The starting design was a 124-residue nanobody set against a nuclear transport factor 2 family protein from Hyphomicrobiales.

Target sequence: MPMFEDQIWRSEERLWLEGPAAYGELLHELCVMVFPAPVGILQGDAIIESLRGVPRWQGVTMTDKLLREPNSDTAMLAYKAEGRRQGSPPYHAYCSSSYVRRGDRWQMTHHQQTPAG

Starting nanobody, numbered sequentially rather than by an antibody scheme: QVQLQESGGGLVQAGGSLKLSCTASGLTDSIFVLGWFRQIARKKREFVASIRLGDDNTNYLDSVKGRFIISRDDAKNTLYLQMNSLKPEDTAVYYCAAFNPWENSNPAENAAYWGQGTQVTVSS

Backbone model:
Amino acid sequence: MPMFEDQIWRSEERLWLEGPAAYGELLHELCVMVFPAPVGILQGDAIIESLRGVPRWQGVTMTDKLLREPNSDTAMLAYKAEGRRQGSPPYHAYCSSSYVRRGDRWQMTHHQQTPAG
Amino acid sequence: QVQLQESGGGLVQAGGSLKLSCTASGLTDSIFVLGWFRQIARKKREFVASIRLGDDNTNYLDSVKGRFIISRDDAKNTLYLQMNSLKPEDTAVYYCAAFNPWENSNPAENAAYWGQGTQVTVSS
Repeated sequence: MPMFEDQIWRSEERLWLEGPAAYGELLHELCVMVFPAPVGILQGDAIIESLRGVPRWQGVTMTDKLLREPNSDTAMLAYKAEGRRQGSPPYHAYCSSSYVRRGDRWQMTHHQQTPAG
Repeated sequence: QVQLQESGGGLVQAGGSLKLSCTASGLTDSIFVLGWFRQIARKKREFVASIRLGDDNTNYLDSVKGRFIISRDDAKNTLYLQMNSLKPEDTAVYYCAAFNPWENSNPAENAAYWGQGTQVTVSS
């Protein structure tokens, strides 16, 4: 298995569990995120600002994981997520993400969650 | 303690106008979007309009586009909804709400904070 696949899945996990510093490290500057109304489509600084003051997930379980590489510099992910944090019921979603290679790093270019509950 | 209070509702003839206000106090750093929702009798609350606090990006329900205008006054911590060309179908209780996208996967049902609501009645 290419080591880059493990790096990508670890990056996905970090974006669930960690705060704005990880987003600054792991997101491509052209990254787009899609949320249900009224939030909609976020890009640029709006992604990082949306995390201000937000408690992050304390745990995430990713199942049905699929990674596809259209070429050596791009990756597409799909998975089922269960996000957990104290004081809330578990959150379930089907997720998709994309990443591009920048040197020795992979950076996220797209993320969307479709709530499953 | 976040508190949202709507005002400006009332009775108006079809074709008329109303301006709703929502005063906000105690907003936390996590609040990202302010919005208006409405509840028509025996139906689920529906999204009407929203404004994003960082850059004032706005979104509208298709049936109110061009008739309703959302705005805010930062100095007064007040959200507005200007409602023009009102129709009997706009009759509803209107709610002010505050959201963060990471805390609310279904904002219509899980808004972080809601106001008490203000009645708008449009007569034919």

The nanobody sat over the target's Phe35–Val39 loop and the helix carrying target Ser50 and Leu51. From CDR3, Trp102 lay against target Tyr23, Met33, Phe35, Ser50 and Leu51, while CDR1's Phe32 covered target Val39, Leu42, Glu49 and Ser50. Binder Val33, Phe47, Ser50, Phe99 and Pro107 surrounded target Pro38. Nothing here was measured: the structures were predicted, and each edit's effect was inferred from a model's score for the interface.

The first mutant, p.Val33Leu + p.Glu103Asp, was superior by the score and became the incumbent. In CDR1, Leu33 kept valine's contact with target Pro38 but lost target Val39. In CDR3, Glu103 had brushed target Val54, Pro55 and Arg85, and the shorter aspartate brushed only the arginine. Binder Asn104 settled against target Trp57 and Tyr91, while binder Ser50 let go of target Pro38. This mixed exchange did not clearly explain the gain.

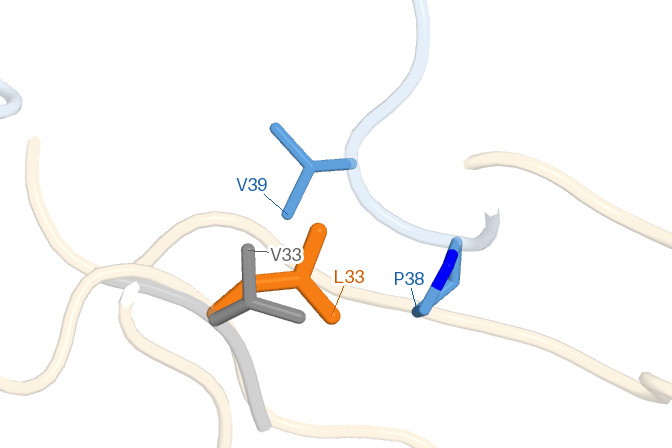
The p.Val33Leu edit beside target Pro38 and Val39, with the old side chain gray, the new one orange and target residues blue. Throughout, dashed lines are the polar contacts of just the one model drawn; the text follows the consensus of the predictions, so the two can differ.

With p.Phe32Ile + p.Asn104Phe, the nanobody was expected to be a much weaker binder, and it could not be placed reliably. Phe32 had spanned target Val39, Leu42 and Ser50, a patch that a smaller, branched isoleucine might cover poorly. Phenylalanine at 104 also put a bulky ring where a small amide had met target Trp57 and Tyr91. Either could have been responsible.

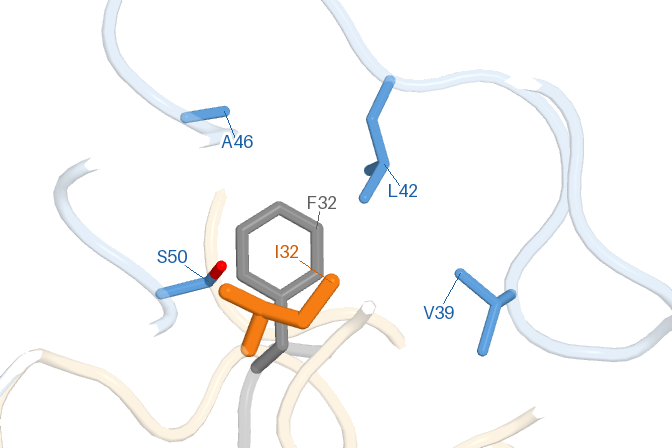
The p.Phe32Ile edit with target Val39, Leu42, Ala46 and Ser50.

The combination p.Asp29Ser + p.Arg52Ala + p.Asp103Ser was far inferior by the score, with no dependable pose. All three positions had made only glancing contacts: CDR1's Asp29 with target Arg52, CDR2's Arg52 with target Leu42 and Ala46, and Asp103 with target Arg85. Both aspartates lay near arginines, so lost charge attraction may have mattered.

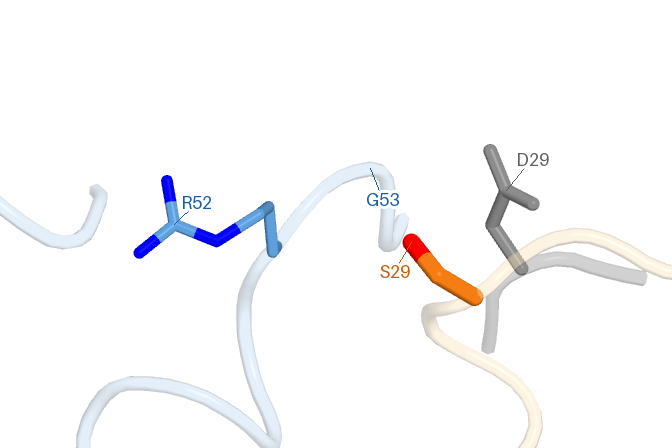
The p.Asp29Ser edit near target Arg52 and Gly53.

Two CDR3 edits, p.Ser105Val + p.Pro107Met, were predicted to diminish binding sharply and left the placement uncertain. Ser105 had only grazed target Arg85 and Pro107 had no consistent partner, so lost contacts explained little. Proline restricts the backbone, and replacing it may have loosened the loop.

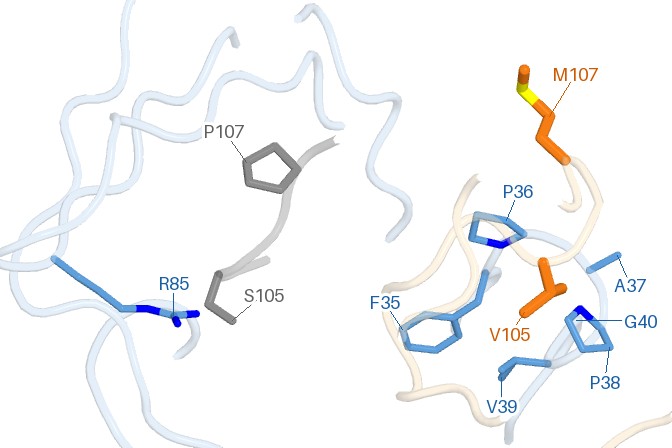
The p.Ser105Val + p.Pro107Met mutant laid onto the earlier pose, with the target's Phe35–Gly40 loop and Arg85.

Next, p.Asp29Tyr + p.Arg52Lys + p.Asn104Asp scored as far inferior and gave no trustworthy pose. Tyrosine removed the acid near target Arg52, while lysine kept the charge of binder Arg52 without its broad hydrogen-bonding head. Asp104 placed a charge where a neutral amide had rested on target Trp57 and Tyr91, plausibly a poor match for those rings.

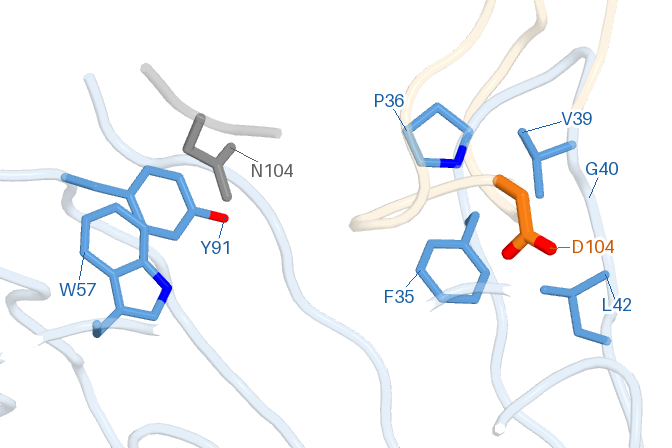
The p.Asn104Asp edit laid onto the earlier pose, with target residues including Phe35, Trp57 and Tyr91.

For p.Ser30Ala + p.Leu33Val + p.Asn100Phe, the expectation was a far weaker binder with no settled position. CDR1's Ser30 had lain against target Gly53 and Val54, and CDR3's Asn100 had skimmed target Ser50 and Val54. Valine at 33 had already sat on target Pro38 in the starting design, so suspicion fell more on the lost hydroxyl or the added ring.

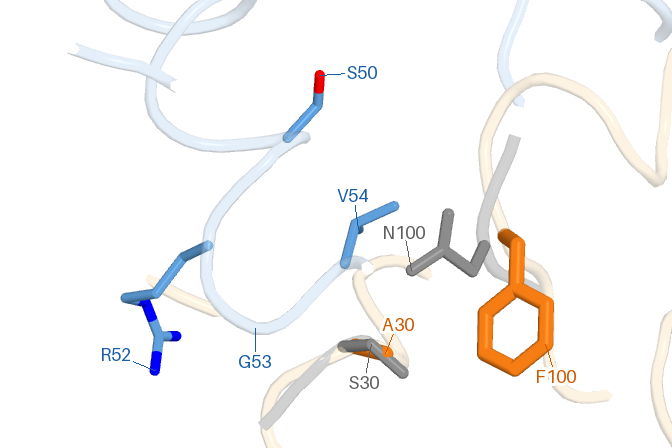
The p.Ser30Ala and p.Asn100Phe edits laid onto the earlier pose, by target Ser50, Arg52, Gly53 and Val54.

The mutant p.Phe32Met + p.Asn100Tyr + p.Pro101Met was predicted to diminish binding greatly, and its pose was unresolved. Flexible methionines replaced both the Phe32 ring on target Val39, Leu42 and Ser50 and the Pro101 ring on target Phe35 and Val39. Position 100 again received an aromatic side chain, perhaps too large beside the target helix.

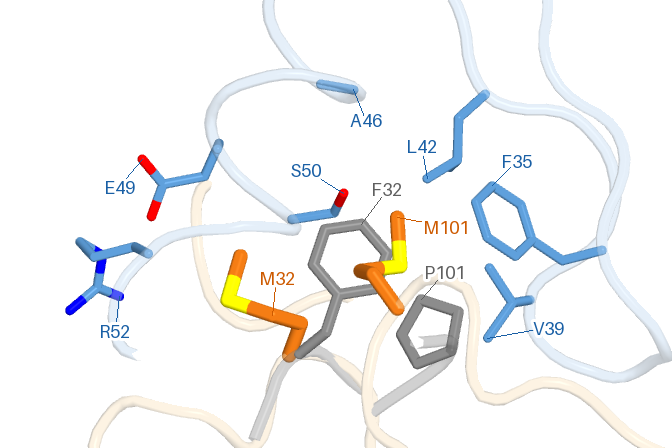
The p.Phe32Met and p.Pro101Met edits laid onto the earlier pose, with target residues including Phe35, Val39, Leu42 and Ser50.

By the score, p.Leu53Ile + p.Asn104Asp was also far inferior, without a reliable placement. CDR2's Leu53 had no lasting target contact, making the loss of Asn104 from target Trp57 and Tyr91 the likelier cause. Both an aromatic and an acidic replacement there had now accompanied large losses, though neither was tried alone.

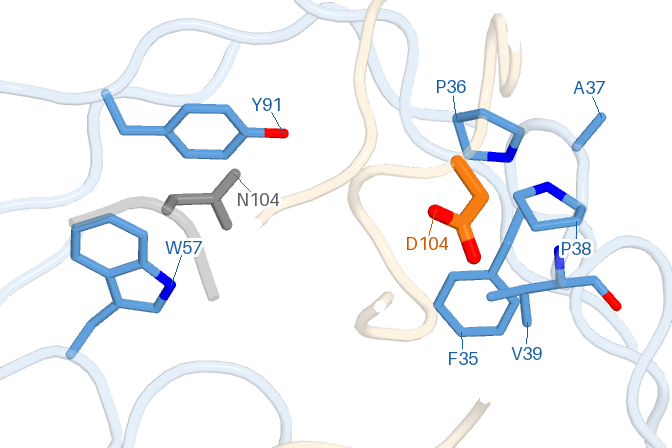
The p.Asn104Asp edit laid onto the earlier pose, with the target's Phe35–Val39 loop, Trp57 and Tyr91.

The mutant p.Asn59Leu + p.Pro101Ser + p.Asn106Gly was expected to be a stronger binder and took over as the incumbent. The pose shifted. In CDR2, where Asn59 had made no steady contact, leucine covered target Ala37 and Pro38, a sensible nonpolar pairing. Position 101 moved from target Phe35 and Val39 to target Val54, and Gly106 just reached target Tyr91, which asparagine had not. Binder Phe47 picked up target Ala37 and binder Ser50 regained its hydrogen bond to the target Pro38 backbone, while Ser30 lost its contacts. A better grip on the target loop probably helped, but no edit could be credited individually.

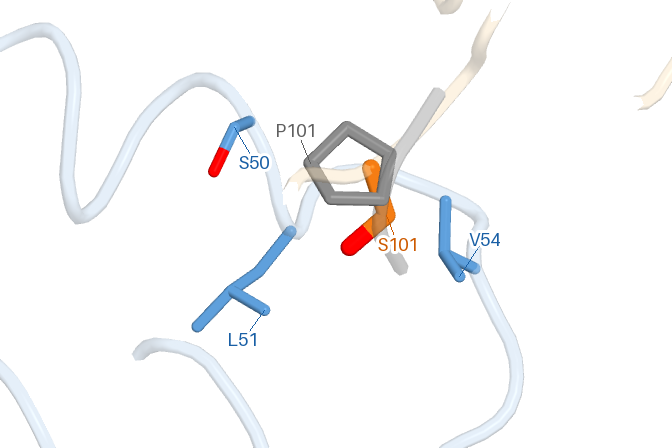
The p.Pro101Ser edit, with the old binder laid onto the new pose, near target Ser50, Leu51 and Val54.

On this background, p.Leu59Met + p.Ser105Arg was predicted to diminish binding severely, leaving no convincing pose. Methionine might have fitted target Ala37 and Pro38 less snugly than leucine. Ser105 had lightly touched target Pro36, and a long cation may have been hard to accommodate beside that nonpolar loop.

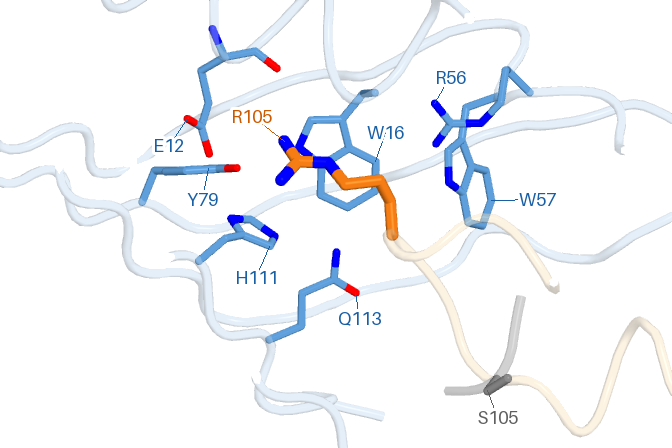
The p.Ser105Arg edit laid onto the earlier pose, with target residues including Glu12, Trp16, Arg56 and Trp57.

The set p.Asp29Tyr + p.Arg52Asn + p.Ser101Asp was far inferior by the score and could not be positioned with confidence. In the incumbent, binder Arg52 hydrogen-bonded to the backbone of target Val39 and Ile41 and lay on target Leu42, a reach that asparagine probably could not match. Asp101 also brought charge toward the nonpolar target Val54, and Tyr29 again removed the acid near target Arg52.

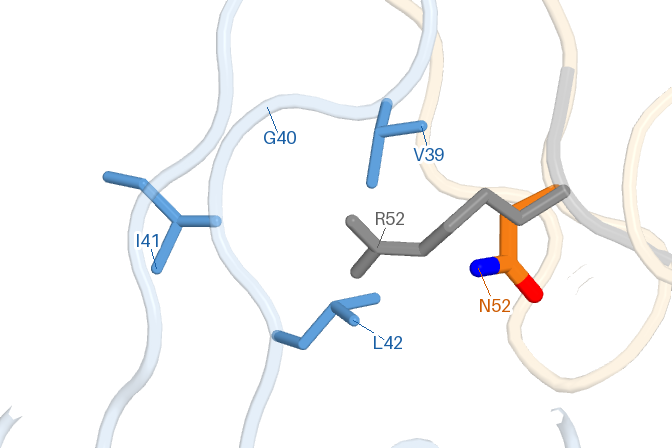
The p.Arg52Asn edit laid onto the earlier pose, beside target Val39, Gly40, Ile41 and Leu42.

With p.Phe32Met + p.Leu59Ile came the expectation of a much weaker binder, again lacking a dependable pose. Both edits preserved hydrophobicity but changed shape, at position 32 against target Val39, Leu42 and Ser50 and at position 59 against target Ala37 and Pro38. Greasiness alone was apparently insufficient at one or both sites.

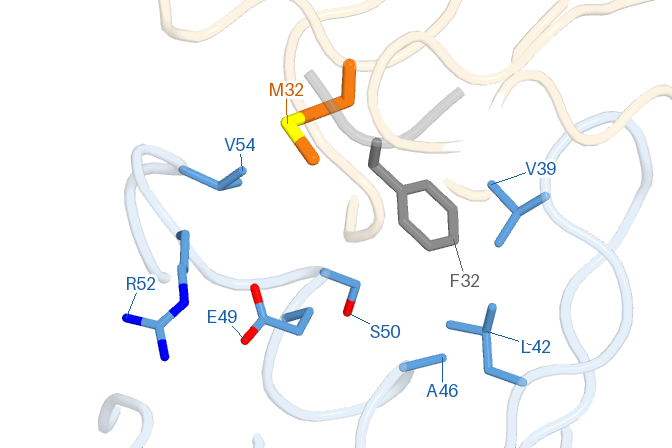
The p.Phe32Met edit with target residues including Val39, Leu42, Ala46 and Ser50.

The pair p.Ser105Val + p.Gly106Tyr was predicted to boost binding and became the incumbent. Where serine had grazed target Pro36, Val105 rested on target Pro38 and Val39. Where glycine had hardly reached target Tyr91, Tyr106 lay against target Phe35, Pro36, Pro38, Val39, Tyr91 and Pro115. It hydrogen-bonded to the backbone of target Pro36 and Ala37, and through its own backbone to target Arg85. A ring with a polar tip seemed well suited to this nonpolar surface edged with backbone groups. Ser101 also gained a hydrogen bond to the target Ser50 backbone and Pro107 met target Tyr91, although Phe99 left target Pro38 and Asn104 lost a hydrogen bond to target Arg85. Val105 had earlier appeared in a losing mutant, so its partner edit or the background evidently mattered.

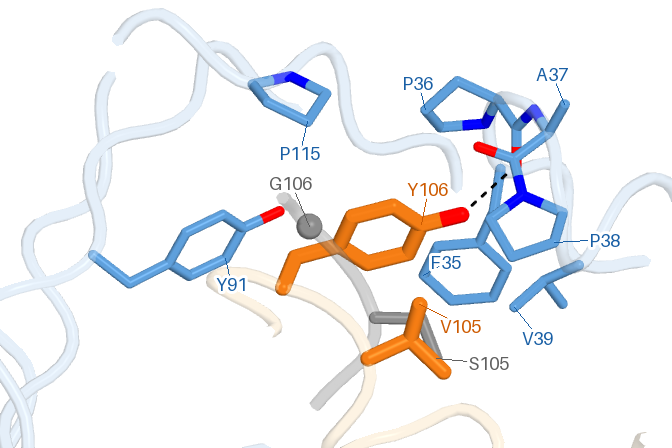
The p.Gly106Tyr and p.Ser105Val edits with the target's Phe35–Val39 loop, Tyr91 and Pro115.

Against this incumbent, p.Ser30Lys + p.Pro107Met scored as far inferior and yielded no reliable pose. Ser30 no longer had a steady partner, whereas Pro107 lay on target Tyr91 and may have braced its neighbour, Tyr106. Losing the proline was the more obvious suspect, though the added charge could not be excluded.

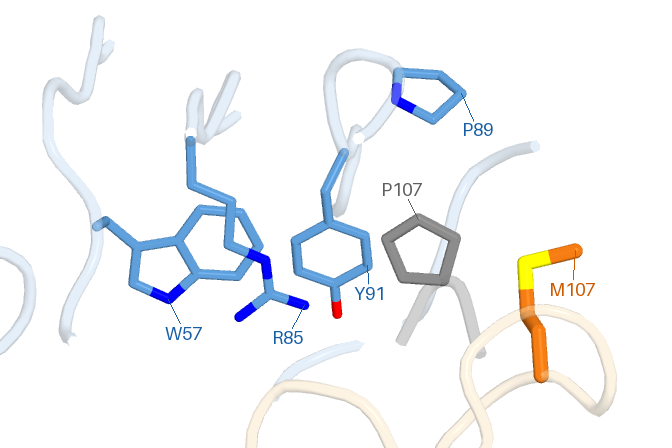
The p.Pro107Met edit laid onto the earlier pose, near target Trp57, Arg85, Pro89 and Tyr91.

The mutant p.Tyr106Gly + p.Pro107Met was expected to be a far weaker binder. Gly106 lost the tyrosine's hydrogen bonds and merely brushed target Pro36, Tyr91 and Pro115, while Met107 only skimmed the latter two. Ser101 lost its hydrogen bond, and Trp102 and Asp103 lost target Ile47 and Leu51 respectively. Phe99 returned to target Pro38, but CDR3 as a whole appeared less well seated.

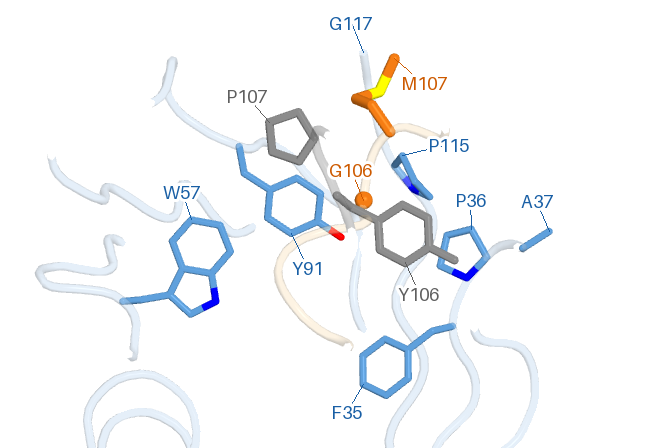
The p.Tyr106Gly and p.Pro107Met edits with target residues including Phe35, Pro36, Tyr91 and Pro115.

For p.Leu33Ala + p.Asn110Asp, the prediction was greatly diminished binding and an uncertain placement. Alanine removed most of the side chain that had met target Pro38, probably leaving a gap. Asp110 added charge in CDR3, where asparagine had only brushed target Gly87 and Ser88.

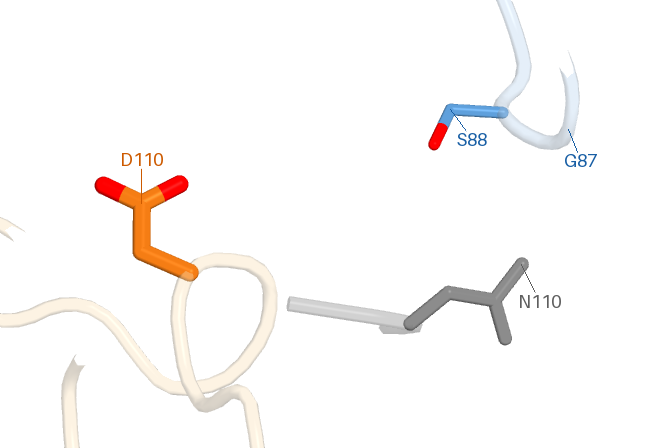
The p.Asn110Asp edit laid onto the earlier pose, beside target Gly87 and Ser88.

The mutant p.Phe99Leu + p.Pro107Met was far inferior by the score. In CDR3, Leu99 reached target Pro38, which phenylalanine no longer did, but Met107 lost target Tyr91. Binder Arg52 and Ser101 lost hydrogen bonds to the backbone of target Val39 and Ser50 respectively, and Trp102 left target Ile47. Met107 had accompanied a large loss with every partner, implicating it without isolating it.

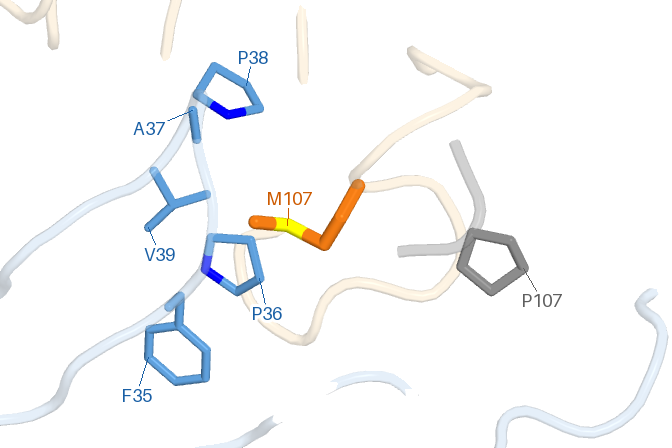
The p.Pro107Met edit, with the old binder laid onto the new pose, by the target's Phe35–Val39 loop.

The best design therefore carried p.Val33Leu + p.Asn59Leu + p.Pro101Ser + p.Glu103Asp + p.Ser105Val + p.Asn106Tyr. It was far superior to the start by the score, although its predicted interface was only moderately confident.

Final sequence: QVQLQESGGGLVQAGGSLKLSCTASGLTDSIFLLGWFRQIARKKREFVASIRLGDDNTLYLDSVKGRFIISRDDAKNTLYLQMNSLKPEDTAVYYCAAFNSWDNVYPAENAAYWGQGTQVTVSS

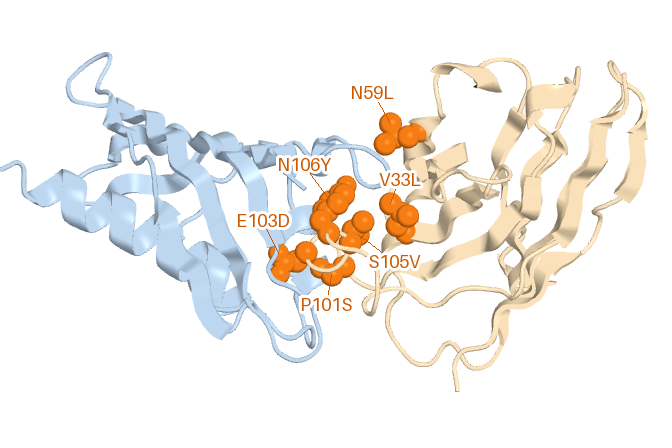
The final complex, with the target pale blue, the binder pale orange and side chains that differ from the start as orange spheres.

The predictions favored enclosing the target's Phe35–Val39 loop with well-fitted, mostly nonpolar side chains: Leu33, Leu59, Val105, Tyr106 and framework Phe37 and Phe47, with Phe32 bridging to the target helix. They also favored hydrogen bonds to the backbone in and beside that loop, supplied by binder Ser50, Arg52 and Tyr106. Trp102, never edited, provided a large aromatic anchor among target Tyr23, Met33, Phe35, Val39, Leu42, Ile47 and Leu51. Beside it, the small polar Ser101 bonded to the target Ser50 backbone, and the acidic Asp103 formed a salt bridge with target Arg56 and a hydrogen bond to target Trp57.

Because edits always came in groups, the cautions are provisional. The predictions disfavored mutants that replaced binder Phe32, Arg52, Asn104 or Pro107, reshaped Leu59, shrank Leu33 or Tyr106, put an aromatic ring at 100, or brought charge to 101 or 105.